The target is an HTH asnC-type domain-containing protein from Pseudomonadota.

Target sequence: MDKYDRALLAALLENGRLPFAELARRINLSPPAVADRVARLEADGVITGYHASVDLAKLGRPIQCLIELRLNDHRGASLLGRLAEIPQIIDCHRITGESCVMLKVAVTCTAELEELIDQLAQYGASKTSLMLSTTLDGRVHPAMLQGG

Starting minibinder sequence: SKSLLESIKIRIPASLVSLDEIVNAAKRLFGEDGNVDYFKNGGAYYYKDFGKYRVDVYIIKLEDKNGRPYFTIYIRILRKN

Predicted starting complex, target first:
Amino acid sequence: MDKYDRALLAALLENGRLPFAELARRINLSPPAVADRVARLEADGVITGYHASVDLAKLGRPIQCLIELRLNDHRGASLLGRLAEIPQIIDCHRITGESCVMLKVAVTCTAELEELIDQLAQYGASKTSLMLSTTLDGRVHPAMLQGG
Amino acid sequence: SKSLLESIKIRIPASLVSLDEIVNAAKRLFGEDGNVDYFKNGGAYYYKDFGKYRVDVYIIKLEDKNGRPYFTIYIRILRKN
């Protein structure tokens, strides 16, 4: 990955909808040369996709929580195969500890949060932390693009 | 300045289609009088200006992890502001 690839990534991280001609002007390449590089970054899995970002509060889900869940021996492993059935879960990470996962959830109200916690209890013991605000969200700092 | 109105990405194995067939399809869809630039590595760039709109078709030849060639095609429609 060279300086042109790093500049392309930086620009696309700010706005994934930039035309190739605009990217080309910014980094001093031709538009087809930009298209070739973007195609290679996608093919190599450096660029994994393009997505809209949404404000879940404006979708009626203003309450977000982190739920650390210690999966039990009985049903715990089955949760990982059933995540698609639980629409409130927006992230799931396996974390260090004894069979622990960290869930990020979004709900409409505290009653729904209580119902979700009760639903998750069959899979293990949970600890819920209310997210008061999010000051950074999925940011790739420009320094991460430097070097190899 | 121009803004991106639509972007379509297509992936096709090169065993199923030639570069010339892709270029001819772009001409049929967007106009026979569009411009075409060919590249050394087996790709092409079709483009046509429609006044308020512009169509760019980038045709990129790549190899998969097994060395099999394929095309990635970006069809981009831009609005001139």
């Amino acid at each position: 990955m060279d300086k042109y690839d790093r500049a392309l990534l930086a620009a696309l991280l700010e706005n994934g909808r930039l035309p190739f001609a605009e990217l080309a002007r910014r980094i001093n390449l031709s538009p087809p040369a930009v298209a070739d590089r973007v195609a290679r970054l996608e093919a190599d899995g450096v660029i994994t996709g393009y997505h809209a970002s949404v404000d879940l509060a404006k979708l009626g889900r203003p309450i977000q929580c982190l739920i650390e869940l210690r999966l039990n021996d009985h049903r715990g492993a089955s949760l990982l195969g059933r995540l698609a059935e639980i629409p409130q879960i927006i992230d799931c990470h396996r974390i260090t500890g004894e069979s622990c996962v960290m869930l990020k959830v979004a709900v409409t109200c505290t009653a729904e949060l209580e119902e979700l916690i009760d639903q998750l209890a069959q899979y293990g013991a949970s600890k819920t932390s209310l997210m008061l605000s999010t000051t950074l969200d999925g940011r790739v700092h420009p320094a991460m693009l430097q070097g190899g | 300045s121009k803004s991106l109105l639509e972007s379509i990405k297509i992936r096709i194995p090169a065993s199923l289609v030639s570069l010339d067939e892709i270029v001819n399809a772009a001409k049929r869809l967007f106009g026979e009088d569009g411009n075409v630039d060919y590249f050394k590595n087996g790709g092409a760039y079709y483009y046509k200006d429609f006044g308020k709109y512009r169509v760019d078709v980038y045709i990129i030849k790549l190899e998969d992890k097994n060395g099999r060639p394929y095309f990635t095609i970006y069809i981009r429609i831009l609005r001139k502001n």

None of these binders was made or assayed, so every structure and outcome is a computed prediction.

## Step 1: Y74A

The swap Y74A gives a far poorer predicted binder than the starting design, our first reference. On binder strand 5, Y74 lies against the target's F20, A39 and E42 and hydrogen-bonds to E42. Alanine has neither ring nor hydroxyl, and the variant cannot be placed reliably on the target, so either loss could be responsible.

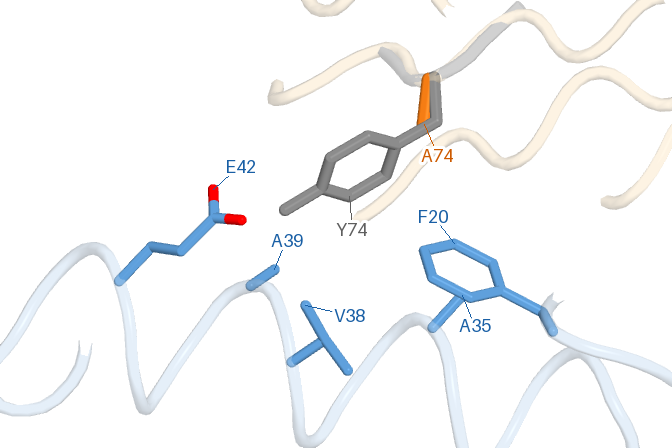
Y74A laid onto the earlier design's pose, with the old side chain gray, the new one orange and target residues, including F20, A39 and E42, blue. Only one of the repeated predictions is pictured each time, with dashes for its possible hydrogen bonds; the description keeps to bonds found in a majority of the models.

## Step 2: Y45I

With Y45I, on strand 3, the design ranks far worse. The tyrosine rests on the target's P32, whereas the isoleucine variant has no dependable docked position. Aromatic faces often stack well on proline rings, and a branched aliphatic side chain may be a poor substitute.

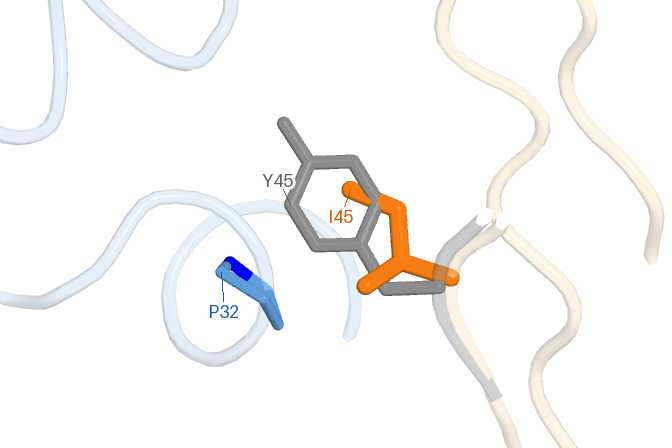
Y45I beside target P32, overlaid on the earlier design's pose.

## Step 3: Y74F

Y74F is expected to be a much weaker binder than the reference. Phenylalanine keeps the ring that meets the target's F20 and A39 and lacks only the hydroxyl that bonds to E42, yet the binding mode becomes uncertain. This suggests that the polar tip matters in its own right.

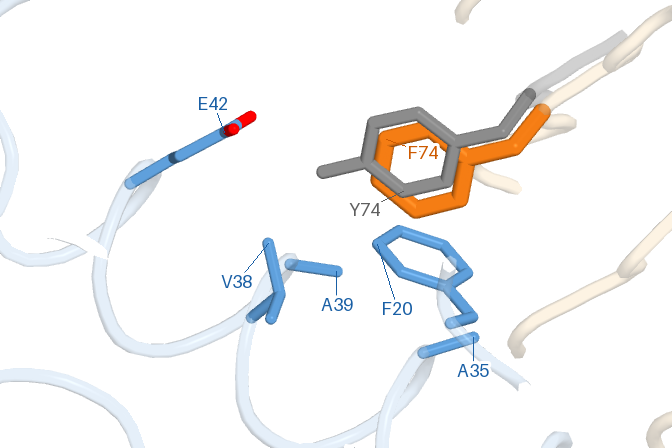
Y74F with the target's F20, A39 and E42.

## Step 4: L62F

The modelled interface deteriorates sharply with L62F. This strand 4 leucine fits against A39 and R40 on a target helix, and no convincing complex emerges once it is replaced. A larger, rigid ring may be hard to accommodate there.

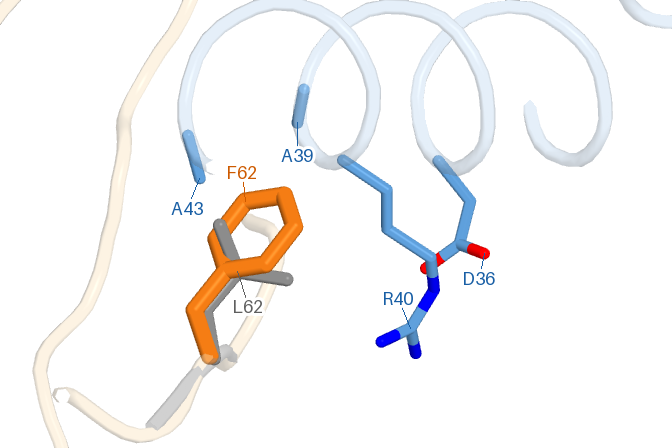
L62F set onto the earlier design's pose, near target A39 and R40.

## Step 5: L4K

L4K, on strand 1, ranks worse. The leucine leans on R17 in a target loop and also makes a backbone hydrogen bond to it. The variant's placement is too uncertain to show new contacts, but lysine would bring a positive charge close to that arginine, a plausible cost.

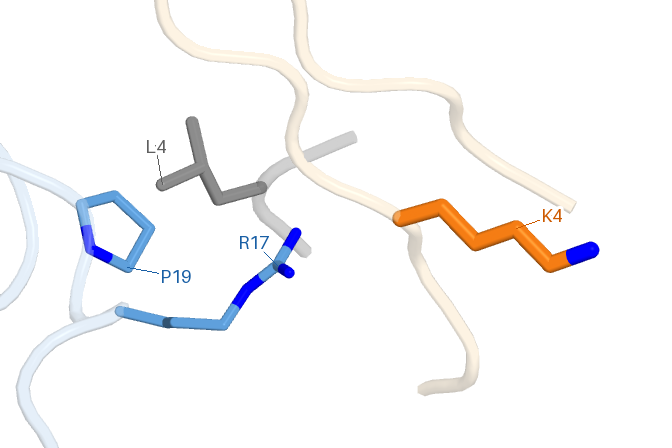
L4K superimposed on the earlier design's pose, with target R17 and P19.

## Step 6: Y45R and Y58L

Together, Y45R and Y58L make a far poorer predicted binder. In the reference, both tyrosines touch the target's P32, and Y58, on strand 4, also reaches F20, P31 and A35. The double variant finds no well-defined position. Stripping two rings from this nonpolar patch probably hurts, though the blame cannot be divided between them.

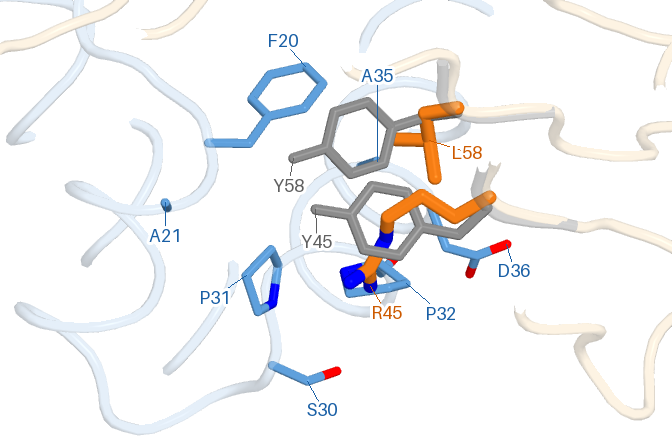
Y45R and Y58L on the earlier design's pose, around target F20, P31, P32 and A35.

## Step 7: I60L

The design carrying I60L ranks far worse. I60, on strand 4, sits against the target helix at A35, D36 and A39, while the leucine version yields no trustworthy arrangement. The two side chains are isomers, so the position of the branch appears to matter even when size and nonpolar character are preserved.

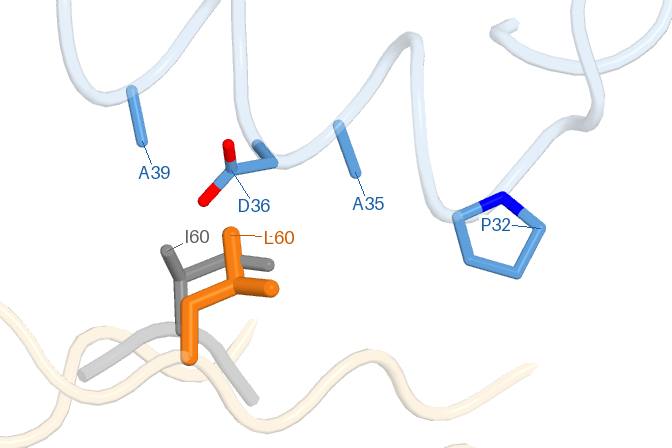
I60L facing target A35, D36 and A39.

## Step 8: L62F and T72I

Combining L62F with T72I produces a poorer predicted binder, and the starting design remains the reference. T72, on strand 5, only grazes the target's A39, which binder L62 also contacts. The decline is smaller than with L62F alone, so T72I may partly compensate, but the docking is too unsure to show how.

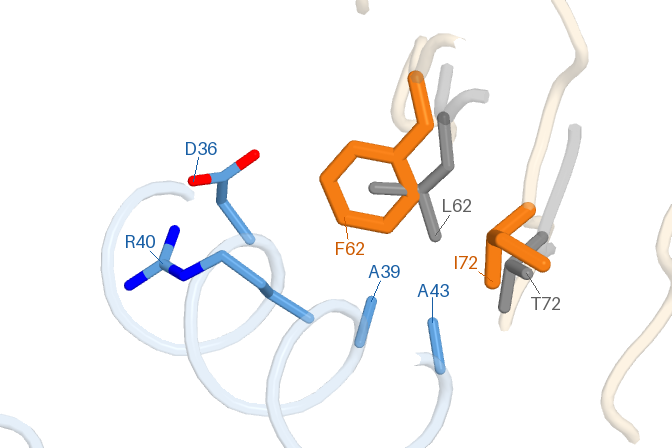
L62F and T72I alongside target A39, R40 and A43.

## Step 9: L4F

L4F is expected to be a weaker binder. Leucine's contact with the target's R17 gives way to an unresolved binding mode. Aromatic rings can stack on arginine, but this result hints that a ring does not suit the space at position 4.

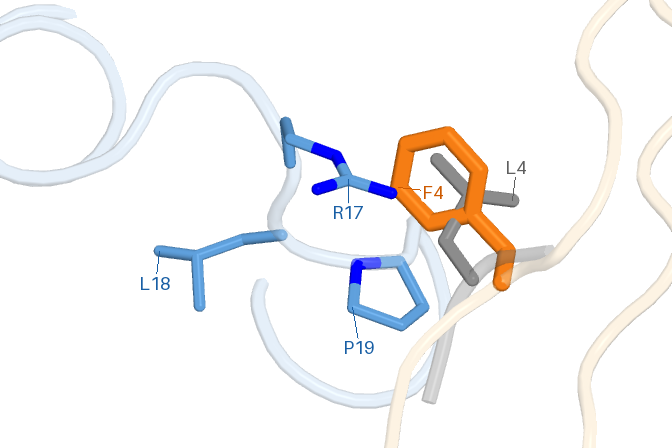
L4F next to target R17, L18 and P19.

## Step 10: K2Y and L4M

With K2Y and L4M, both on strand 1, the modelled interface improves, and this variant becomes the reference. Y2 just brushes the target's P19, as K2 did, and M4 keeps both the packing and the backbone hydrogen bond with R17. These unchanged contacts do not explain the gain. Flexible, uncharged methionine may settle against the loop more easily, but neither swap is tested alone.

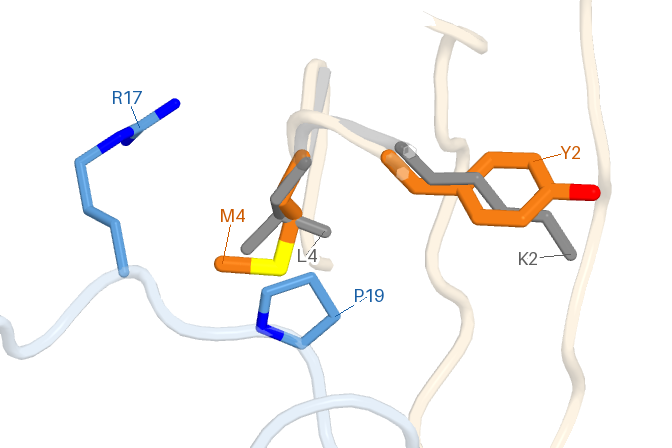
K2Y and L4M with target R17 and P19.

## Step 11: F39L

F39L, on strand 2, gives a better predicted binder and joins K2Y and L4M in the reference. Leucine touches the target's P32 just as phenylalanine did, so the cause is not evident. Perhaps a smaller side chain fits more comfortably where the binder's Y45 and Y58 already meet the same proline.

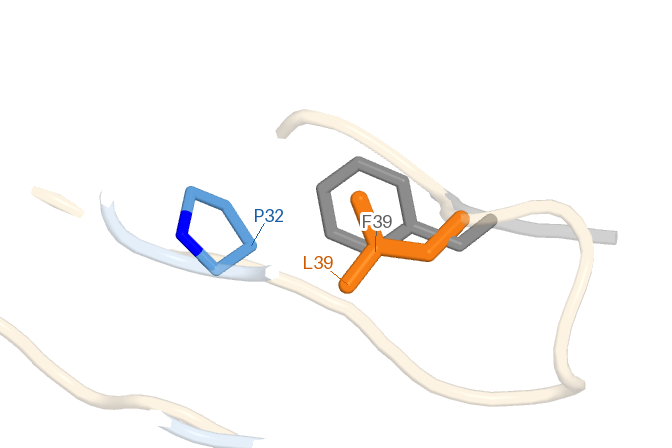
F39L against target P32.

## Step 12: Y45M and L62Y

The pair Y45M and L62Y ranks far worse than the updated reference. One swap takes a ring away from the target's P32, and the other adds a ring where leucine met A39 and R40. No reliable complex is predicted. Both echo earlier unfavorable swaps, Y45I and L62F, although their separate effects are unknown.

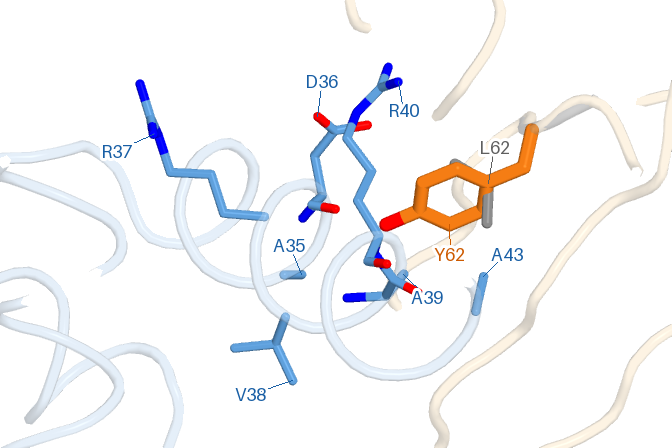
L62Y placed on the earlier design's pose, near target D36, A39 and R40.

## Step 13: K9Y and I60V

When K9Y and I60V are made together, the modelled interface deteriorates greatly. K9, on strand 1, forms a salt bridge with the target's E42 that neutral tyrosine cannot reproduce. Valine keeps isoleucine's branch point but offers one carbon less to target A35, D36 and A39. With the variant's position in doubt, either change or both could be at fault.

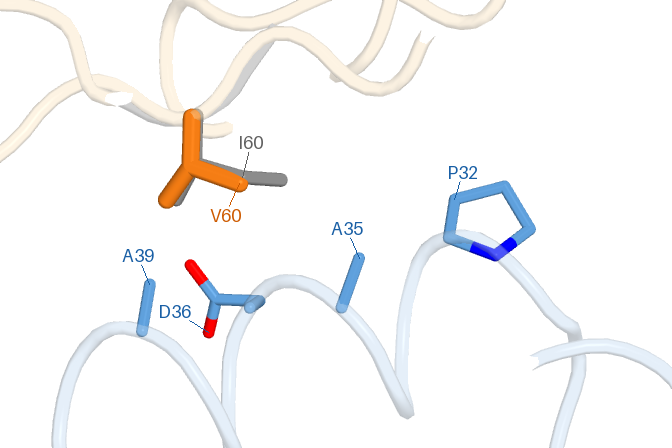
I60V with target A35, D36 and A39.

## Step 14: R76Q

R76Q, on strand 5, is expected to be a stronger binder and is carried into the reference. In the starting design, R76 hydrogen-bonds to the backbone of the target's L18, but just before this swap it only rests against F20. Glutamine keeps that contact and adds a hydrogen bond to the F20 backbone, suggesting that the shorter, neutral side chain has a more suitable reach. Elsewhere, the binder's M4 gains contact with target P19 and loses its backbone hydrogen bond to R17, so the benefit may not be purely local.

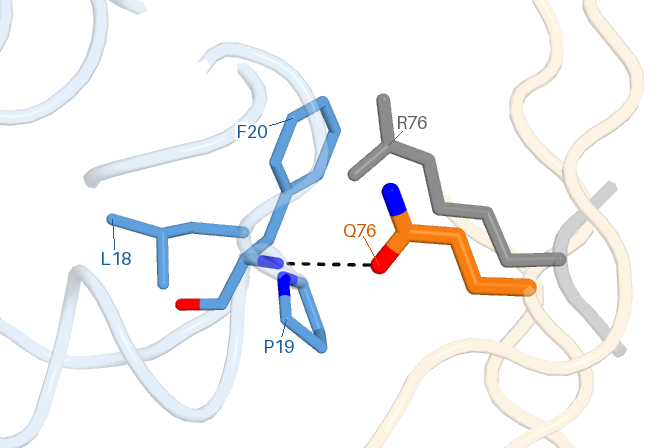
R76Q beside target L18, P19 and F20.

## Step 15: I60K

I60K makes a far poorer predicted binder. Lysine still touches the target's D36 and now forms a salt bridge with it, but isoleucine's contacts with A35 and A39 disappear. The charge pair apparently cannot repay the loss of a close nonpolar fit over the two alanines.

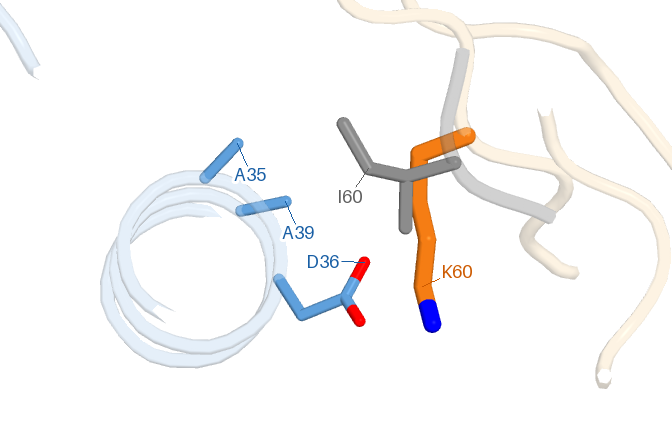
I60K near target A35, D36 and A39.

## Step 16: Y45F

With Y45F the design ranks about the same, and the reference keeps its tyrosine. Y45 now contacts the target's P31 as well as P32, while phenylalanine contacts only P32. Read alongside Y45I, this implies that the ring is what counts here and that the hydroxyl, unlike that of binder Y74, is dispensable.

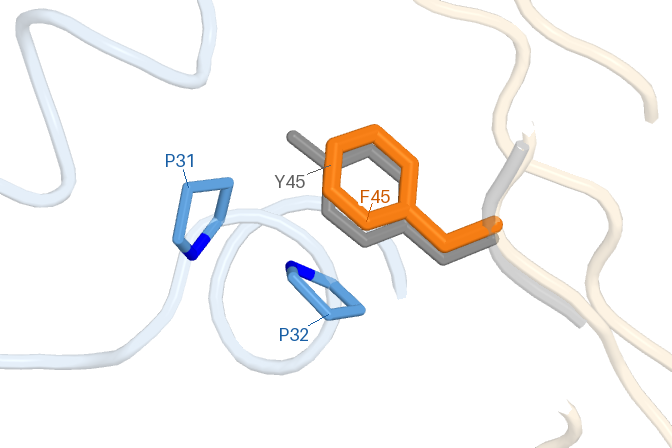
Y45F with target P31 and P32.

## Step 17: Y74N

Y74N ranks worse and is not kept. Asparagine still touches the target's F20, but loses tyrosine's contacts with A39 and E42, including the hydrogen bond. A polar group seems insufficient without the length to reach E42. The drop is milder than for Y74A or Y74F, though those were compared with a different reference.

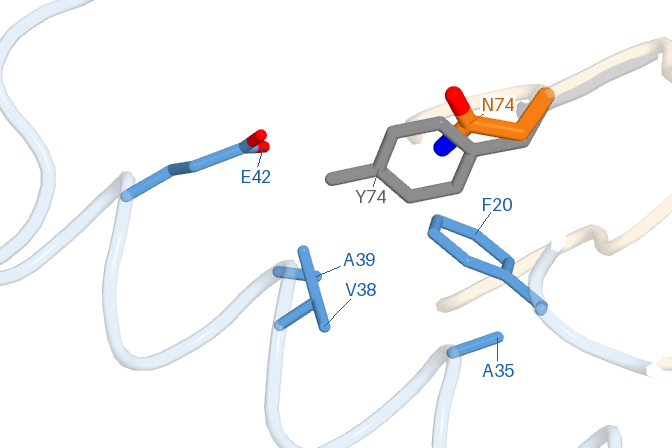
Y74N among target F20, A39 and E42.

## The final design and what the target wants

The best design overall carries K2Y, L4M, F39L and R76Q. It ranks far better than the start, and its interface is predicted with confidence.

Final sequence: SYSMLESIKIRIPASLVSLDEIVNAAKRLFGEDGNVDYLKNGGAYYYKDFGKYRVDVYIIKLEDKNGRPYFTIYIQILRKN

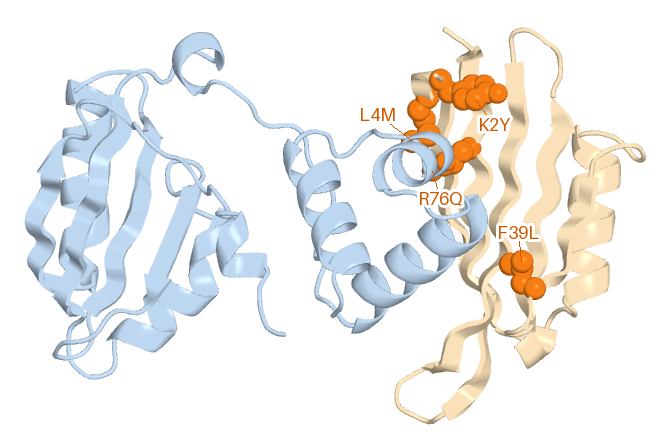
The whole final complex, with the target pale blue, the binder pale orange and the side chains that differ from the start as orange spheres.

The predictions favor a binder whose strands cover the target's nonpolar F20, P31, P32, A35 and A39 with closely fitted side chains. On the binder, position 74 does best with tyrosine, whose ring meets this surface while its hydroxyl reaches target E42. Position 45 favors an aromatic ring over target P32, with leucine preferred to phenylalanine at 39. Y58 spans much of the same patch, although it is never varied alone. Along the target helix, isoleucine at 60 and leucine at 62 outrank every alternative tried.

Around this core, the predictions favor glutamine at 76, bonded to the backbone of target F20, and methionine at 4, against target R17 and P19, in combination with tyrosine at 2. The final model also pairs binder K9 with target E42 in a salt bridge, hydrogen-bonds binder loop residue N41 to target D36 and sets binder L78 against target P19, though no swap isolates their contributions.

The changes to avoid, by these predictions, are removing the hydroxyl at 74 or the ring at 45, adding rings at 4 or 62, reshaping the isoleucine at 60, and placing lysine at 4 or 60, even where it gains a salt bridge.